# Shaping a nanobody against the ATP synthase epsilon chain

The starting design is a nanobody that sits against the strands and neighboring loops of a bacterial ATP synthase epsilon chain. All structures and binding outcomes here are computed, not measured.

Target sequence: MSETQITDTFDFELVSPERKLMSEKAWQVTVPGEEGNFGVRAGHSSLVSSIRPGLVEIVSNQGDAPTKIFIAGGFADVTASNCTILAEEALKFEELDRVEIEKEVSGLENKLSETKDDIETARYTKQLDLAKAKLTAVTGALAA

Starting nanobody: EVQLVESGGGLVQAGGSLRLSCVASGITLGGRIMAWYRQPPGNERDWVATIYRGITMYADSVKGRFTVSRDNAKNTLYLQMNSLEPEDTATYYCWDISSDIWGQGTLVTVSS

Backbone model:
Amino acid sequence: MSETQITDTFDFELVSPERKLMSEKAWQVTVPGEEGNFGVRAGHSSLVSSIRPGLVEIVSNQGDAPTKIFIAGGFADVTASNCTILAEEALKFEELDRVEIEKEVSGLENKLSETKDDIETARYTKQLDLAKAKLTAVTGALAA
Amino acid sequence: EVQLVESGGGLVQAGGSLRLSCVASGITLGGRIMAWYRQPPGNERDWVATIYRGITMYADSVKGRFTVSRDNAKNTLYLQMNSLEPEDTATYYCWDISSDIWGQGTLVTVSS
Repeated sequence: MSETQITDTFDFELVSPERKLMSEKAWQVTVPGEEGNFGVRAGHSSLVSSIRPGLVEIVSNQGDAPTKIFIAGGFADVTASNCTILAEEALKFEELDRVEIEKEVSGLENKLSETKDDIETARYTKQLDLAKAKLTAVTGALAA
Repeated sequence: EVQLVESGGGLVQAGGSLRLSCVASGITLGGRIMAWYRQPPGNERDWVATIYRGITMYADSVKGRFTVSRDNAKNTLYLQMNSLEPEDTATYYCWDISSDIWGQGTLVTVSS
């Protein structure tokens, strides 16, 4: 009888500036990295990645439905046994209100059409990109 | 037995600079998420800055003026505060997010 050392979960932490939001074992976490989504499982090579606005998906055990958290931005630090996300802002998927997000997108688009200042244009563009990422998260989950 | 001790606070004129220190005992800071918070008189604690390895994040109100850093050899977290304004008056705390341990705070008063 061979002894097999199998580690199929890792420690996951999601932290905002104000508090620790989650601390649990996870089987898989999907992270919206700057070059595309990537999956984290136990034994992943070490990396530090910037997070673009989007959904982090956490699967506690193989086969479970994911828990979805929208992250406005931040960083992921991944090792073989740990994944830590330092989030600038985090919202549970259930807290995203499609109607309010659509209003925010429309309002920002109107402000951009009226703005001639380069600094204000950059600010509204960043806010619009974030609002569109929220909308993509809400509508993309429904369109699957 | 984990302790964080802040120091370096005091009275400073607007436009001045201060450097705060947070010395840790019972933990090693090098791999931890550490933060600075401040509590203005009569107000809630506000986030100021976070450091994790080489990554730093700042509240909008302090970007460009404050710099968080650490010295792993001295097990000490720093907050360099430049171009201080009266609105920066507060008790400043360091915080180890993972253990939820806070320091006792150090008072910074910025006079106009």

Numbering is sequential along each chain, not by an antibody scheme. The binder's Ile33 in CDR1 and Tyr52, Ile55 and Met57 in CDR2 cover a hydrophobic patch formed by target Val15, Val48, Phe75 and Leu86. Its framework and CDR3 meet the target loop carrying Pro17 and Glu18.

## Ile33Asn/Tyr52Trp

Binder Ile33 touches target Val15 and Leu86, while binder Tyr52 hydrogen-bonds to target Asp77. Would Ile33Asn/Tyr52Trp be preferred over the starting design?

Prediction: No, the starting design binds better. The variant has no reliable placement, so contacts cannot explain the loss.

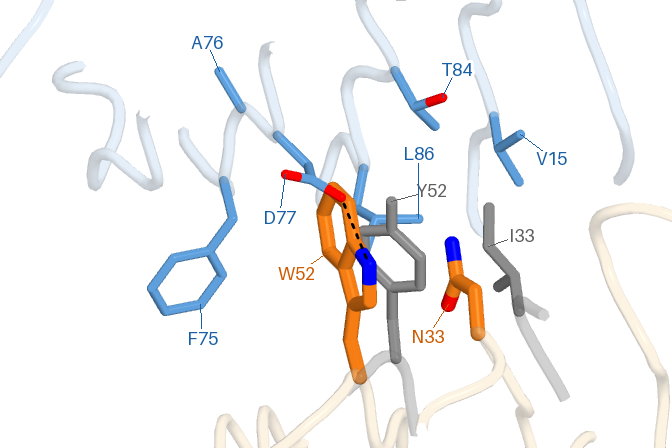
Ile33Asn/Tyr52Trp near target Val15, Asp77 and Leu86, with old side chains gray, new ones orange and target residues blue. Throughout, dashed lines are the polar contacts of just the one model drawn; a bond that most other predictions lack is treated as absent in the text.

## Arg53Lys/Trp95Arg

Binder Arg53 forms a salt bridge with target Asp77, and Trp95 in CDR3 rests against target Glu18. Is binding preserved with Arg53Lys/Trp95Arg?

Prediction: Preserved and greatly improved, making this the current lead. Lys53 keeps the salt bridge, and Arg95 hydrogen-bonds to the Glu18 backbone in place of binder Tyr37. A positive side chain may suit this acidic loop, though neither substitution is tested alone.

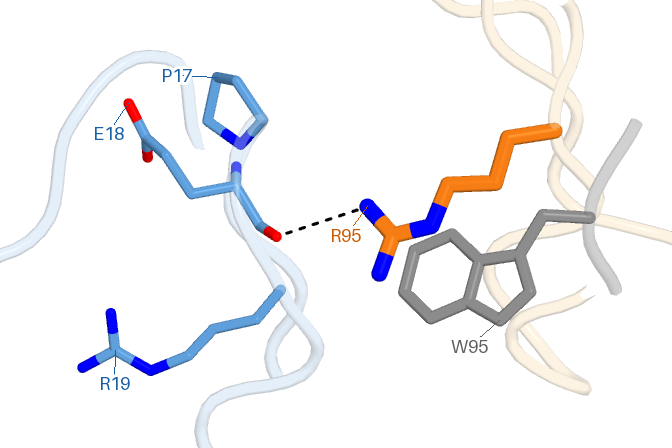
Trp95Arg beside target Pro17, Glu18 and Arg19.

## Tyr52Leu

Besides bonding to target Asp77, binder Tyr52 lies against target Thr84 and Leu86. Would swapping in leucine be an upgrade?

Prediction: No, a downgrade. Leucine keeps only the Leu86 contact, suggesting that this site benefits from tyrosine's broad ring and hydrogen-bonding tip.

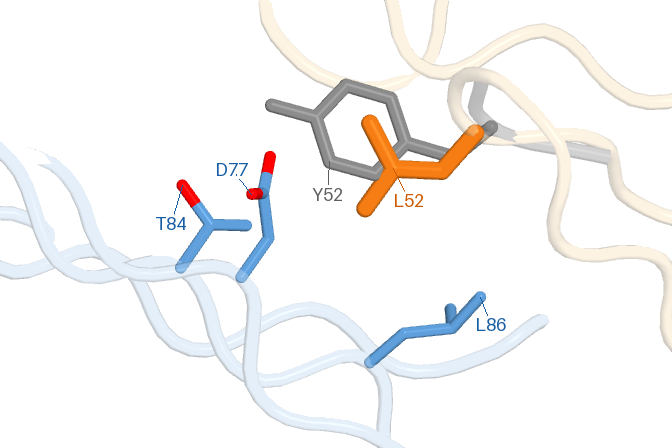
Tyr52Leu beside target Asp77, Thr84 and Leu86.

## Lys53Leu/Ser98Gly

Binder Lys53 pairs with target Asp77, and the backbone of Ser98 in CDR3 bonds to target Lys20. Would Lys53Leu/Ser98Gly be preferred over the current lead?

Prediction: No, the current lead binds far better. No dependable pose emerges. Leucine cannot form a salt bridge and glycine may loosen the loop, so either could contribute.

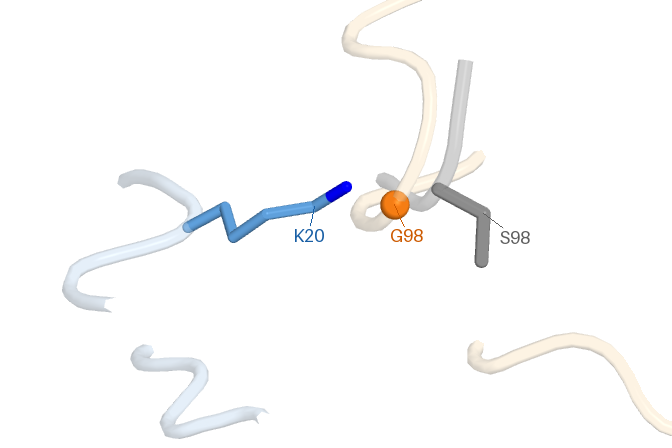
Ser98Gly beside target Lys20.

## Ile33Lys/Lys53Arg

Binder Ile33 covers target Val15 and Leu86, while binder Lys53 offsets the charge of target Asp77. Does binding hold up with Ile33Lys/Lys53Arg?

Prediction: No, it falls sharply, and the pose is uncertain. Since Arg53 forms the salt bridge in the starting design, a lysine facing hydrophobic residues is the likelier cause.

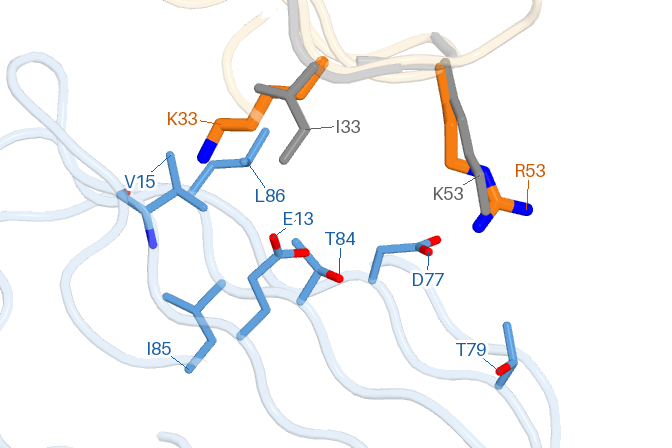
Ile33Lys/Lys53Arg overlaid on the earlier design's pose, near target Val15, Asp77 and Leu86.

## Ile33Leu/Tyr52Glu

Binder Ile33 and Tyr52 both touch target Leu86, and the tyrosine bonds to target Asp77. Would Ile33Leu/Tyr52Glu be an upgrade?

Prediction: No, a large downgrade. The variant cannot be placed with confidence. Glutamate may repel Asp77, and leucine's different branching may fit less well.

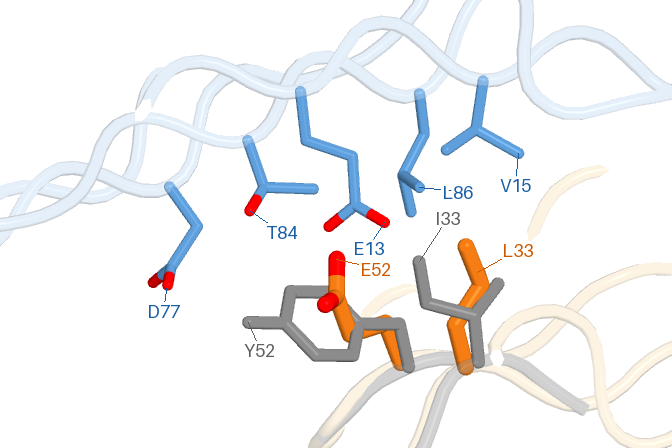
Ile33Leu/Tyr52Glu overlaid on the earlier design's pose, near target Glu13, Val15, Asp77 and Leu86.

## Ile55Trp

Binder Ile55 nestles against target Val48, Phe75 and Leu86. Would tryptophan be preferred here?

Prediction: No, the current lead binds far better. Trp55 reaches Val48 and Phe75 but not Leu86, which binder Ile33 and Tyr52 also lose. The bulky ring probably props its neighbors away from the patch.

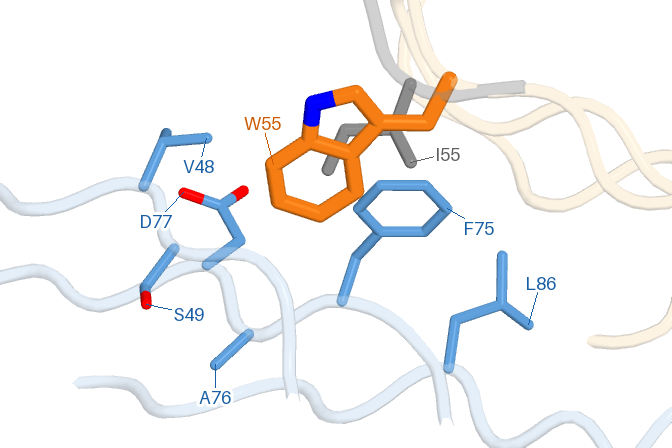
Ile55Trp among target Val48, Phe75 and Leu86.

## Ile33Asn/Thr56Phe

Binder Ile33 sits on target Val15 and Leu86, whereas Thr56 in CDR2 only grazes target Phe75. Is binding preserved with Ile33Asn/Thr56Phe?

Prediction: No, it is greatly reduced, with no trustworthy pose. Both variants carrying Asn33 lose ground, consistent with a need for nonpolar contact there, but each has a second substitution.

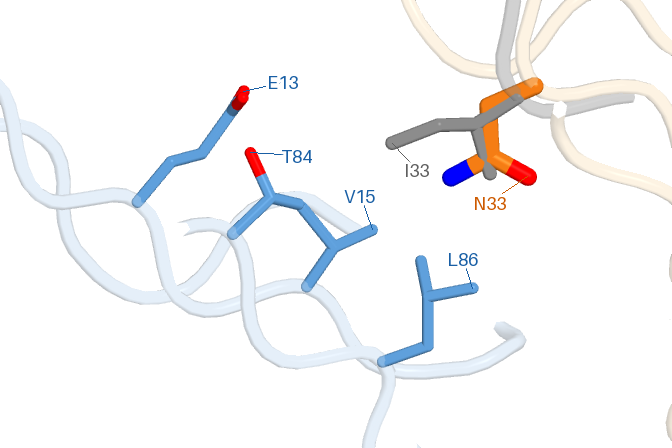
Ile33Asn near target Val15, Thr84 and Leu86.

## Ile33Phe/Ile55Val

Together, binder Ile33 and Ile55 span target Val15, Val48, Phe75 and Leu86. Suppose the first grows to phenylalanine and the second shrinks to valine: is that an upgrade?

Prediction: No, a steep downgrade. The pose is unresolved, but both replacements are hydrophobic, which suggests that size and shape matter too.

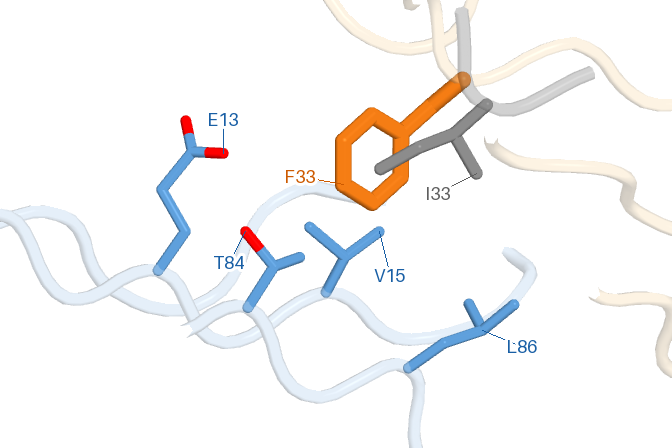
Ile33Phe near target Glu13, Val15 and Leu86.

## Ile55Leu/Arg95Gly

Binder Ile55 contacts target Val48, Phe75 and Leu86, and binder Arg95 bonds to the backbone of target Glu18. Would Ile55Leu/Arg95Gly be favored?

Prediction: No, the current lead binds better. Leu55 retains only Phe75, and Gly95 makes no lasting contact. Either loss could outweigh the gains elsewhere, such as binder Thr50 meeting target Leu86.

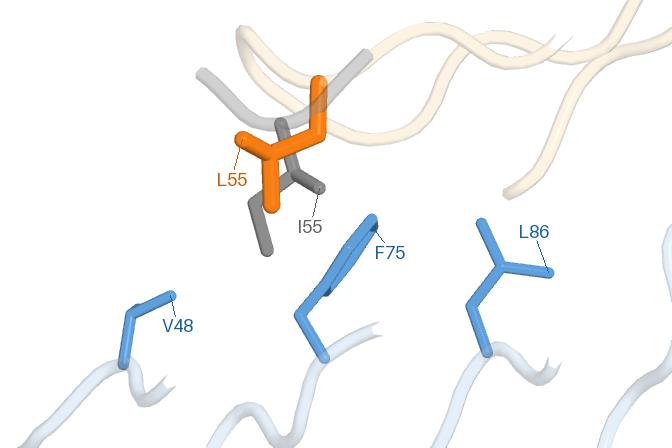
Ile55Leu beside target Val48, Phe75 and Leu86.

## Gly54Arg

Gly54, in the binder's CDR2, has no consistent contact with the target. Is binding preserved when it becomes arginine?

Prediction: Preserved and improved, so Arg54 joins the current lead. It forms a salt bridge and a backbone hydrogen bond with target Asp77, lies along target Val48, and bonds to target Ser46 and the backbone of target Val78. The pose shifts, and binder Tyr52 now bonds to target Glu13 instead of Asp77. Arginine's reach and multiple hydrogen-bond donors probably explain the gain.

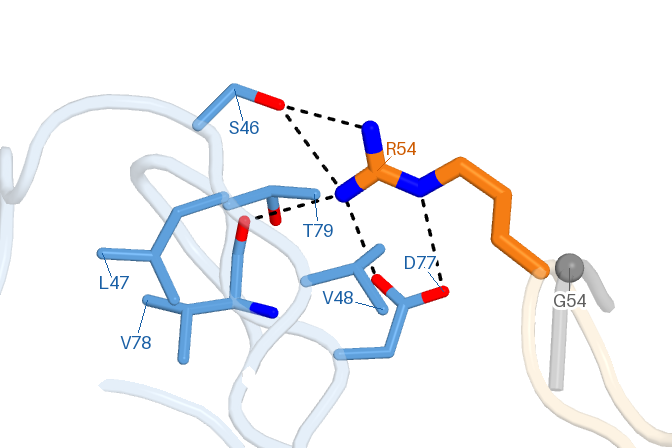
Gly54Arg near target Ser46, Val48, Asp77 and Val78, with the earlier binder overlaid on the variant's pose.

## Tyr52Gln/Arg54Lys

Binder Tyr52 now touches target Glu13, Val15 and Thr84, while binder Arg54 engages target Asp77 and its surroundings. Would Tyr52Gln/Arg54Lys be an upgrade?

Prediction: No, a large downgrade. The pose shifts again, Gln52 bonds to Asp77, and Lys54 finds no stable partner. Positive charge alone seems insufficient at position 54, although losing the tyrosine may also matter.

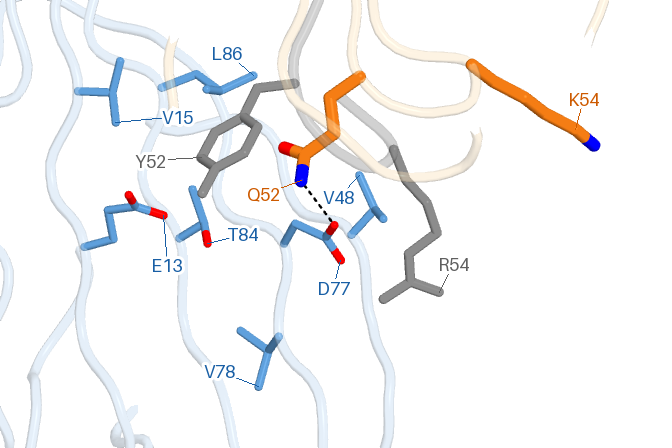
Tyr52Gln/Arg54Lys near target Glu13, Val15, Val48 and Asp77.

## Thr50Val/Thr56Ile

In the binder's CDR2, Thr50 hydrogen-bonds to the backbone of target Pro17, and Thr56 brushes target Phe75 and Leu86. Would Thr50Val/Thr56Ile be preferred?

Prediction: Yes, it binds better and becomes the current lead. Val50 contacts Pro17 and Leu86, binder Tyr37 regains its bond to the Pro17 backbone, and Ile56 stays peripheral. Fuller hydrophobic coverage plausibly helps, though the credit belongs to the pair.

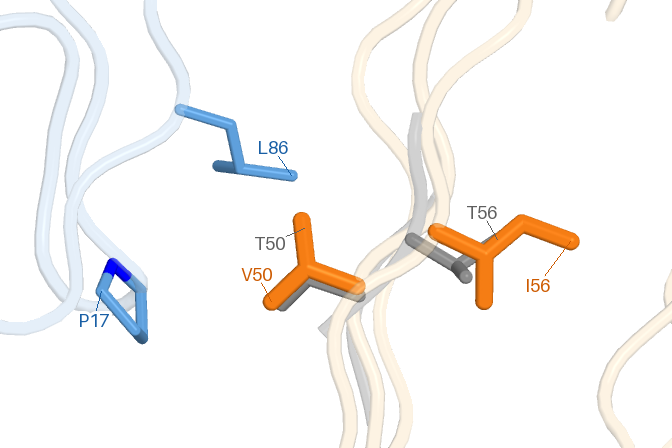
Thr50Val/Thr56Ile with target Pro17 and Leu86.

## Ile55Thr

Binder Ile55 now rests on target Phe75, Asp77 and Leu86. Is binding preserved with threonine in its place?

Prediction: No, it is greatly reduced. Thr55 keeps only Phe75, and binder Arg54 loses target Ser46 and Val48. The larger, nonpolar isoleucine likely both covers the patch and positions its neighbors.

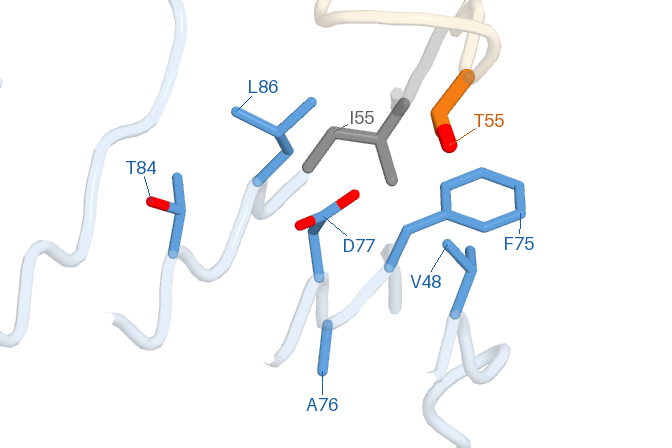
Ile55Thr near target Val48, Phe75, Asp77 and Leu86.

## Tyr52Ile/Met57Asp

Binder Tyr52 bonds to target Glu13, and binder Met57 stretches across target Pro17, Phe75, Leu86, Ala87 and Glu88. Would Tyr52Ile/Met57Asp be an upgrade?

Prediction: No, a large downgrade. Ile52 touches target Thr84 and Leu86 but offers no bond to Glu13, while Asp57 sits close to the negative Glu88. Repulsion and lost packing probably both contribute.

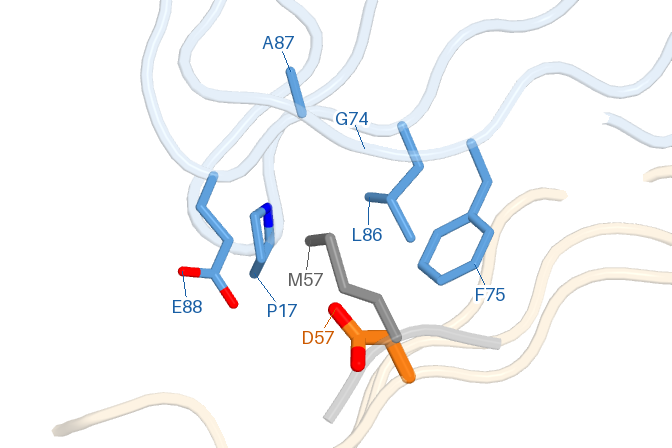
Met57Asp near target Pro17, Phe75, Leu86 and Glu88.

## What this target wants

The best design carries Thr50Val/Arg53Lys/Gly54Arg/Thr56Ile/Trp95Arg. Its interface is confidently modelled, and it is predicted to bind far better than the starting design.

Final nanobody: EVQLVESGGGLVQAGGSLRLSCVASGITLGGRIMAWYRQPPGNERDWVAVIYKRIIMYADSVKGRFTVSRDNAKNTLYLQMNSLEPEDTATYYCRDISSDIWGQGTLVTVSS

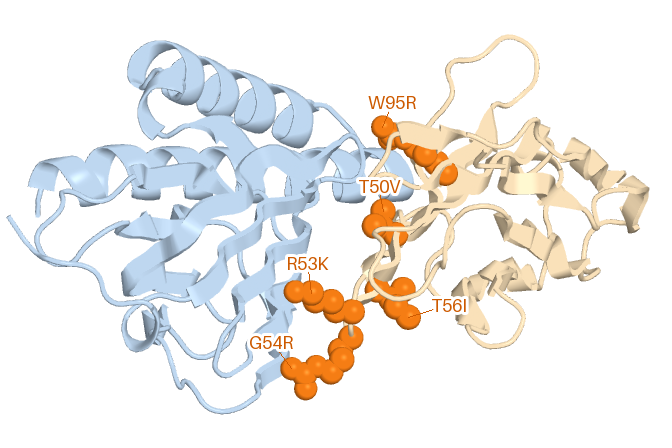
The final complex, with the target pale blue, the binder pale orange and side chains that differ from the start as orange spheres.

Over the target's hydrophobic patch and Pro17, the predictions favor moderately sized nonpolar side chains: binder Ile33, Val50, Ile55 and Met57. The evidence is clearest for Ile55, since the others change only in pairs.

Around that core, they favor hydrogen-bond donors and positive charges. Binder Arg54 engages target Asp77, binder Tyr52 and Lys53 meet target Glu13, and binder Arg95 holds the backbone of target Glu18.

They disfavor a bulky or small polar residue at binder position 55 and the loss of Tyr52. Paired substitutions also caution against replacing binder Ile33, exchanging Arg54 for lysine, or bringing acidic side chains near target Asp77 and Glu88.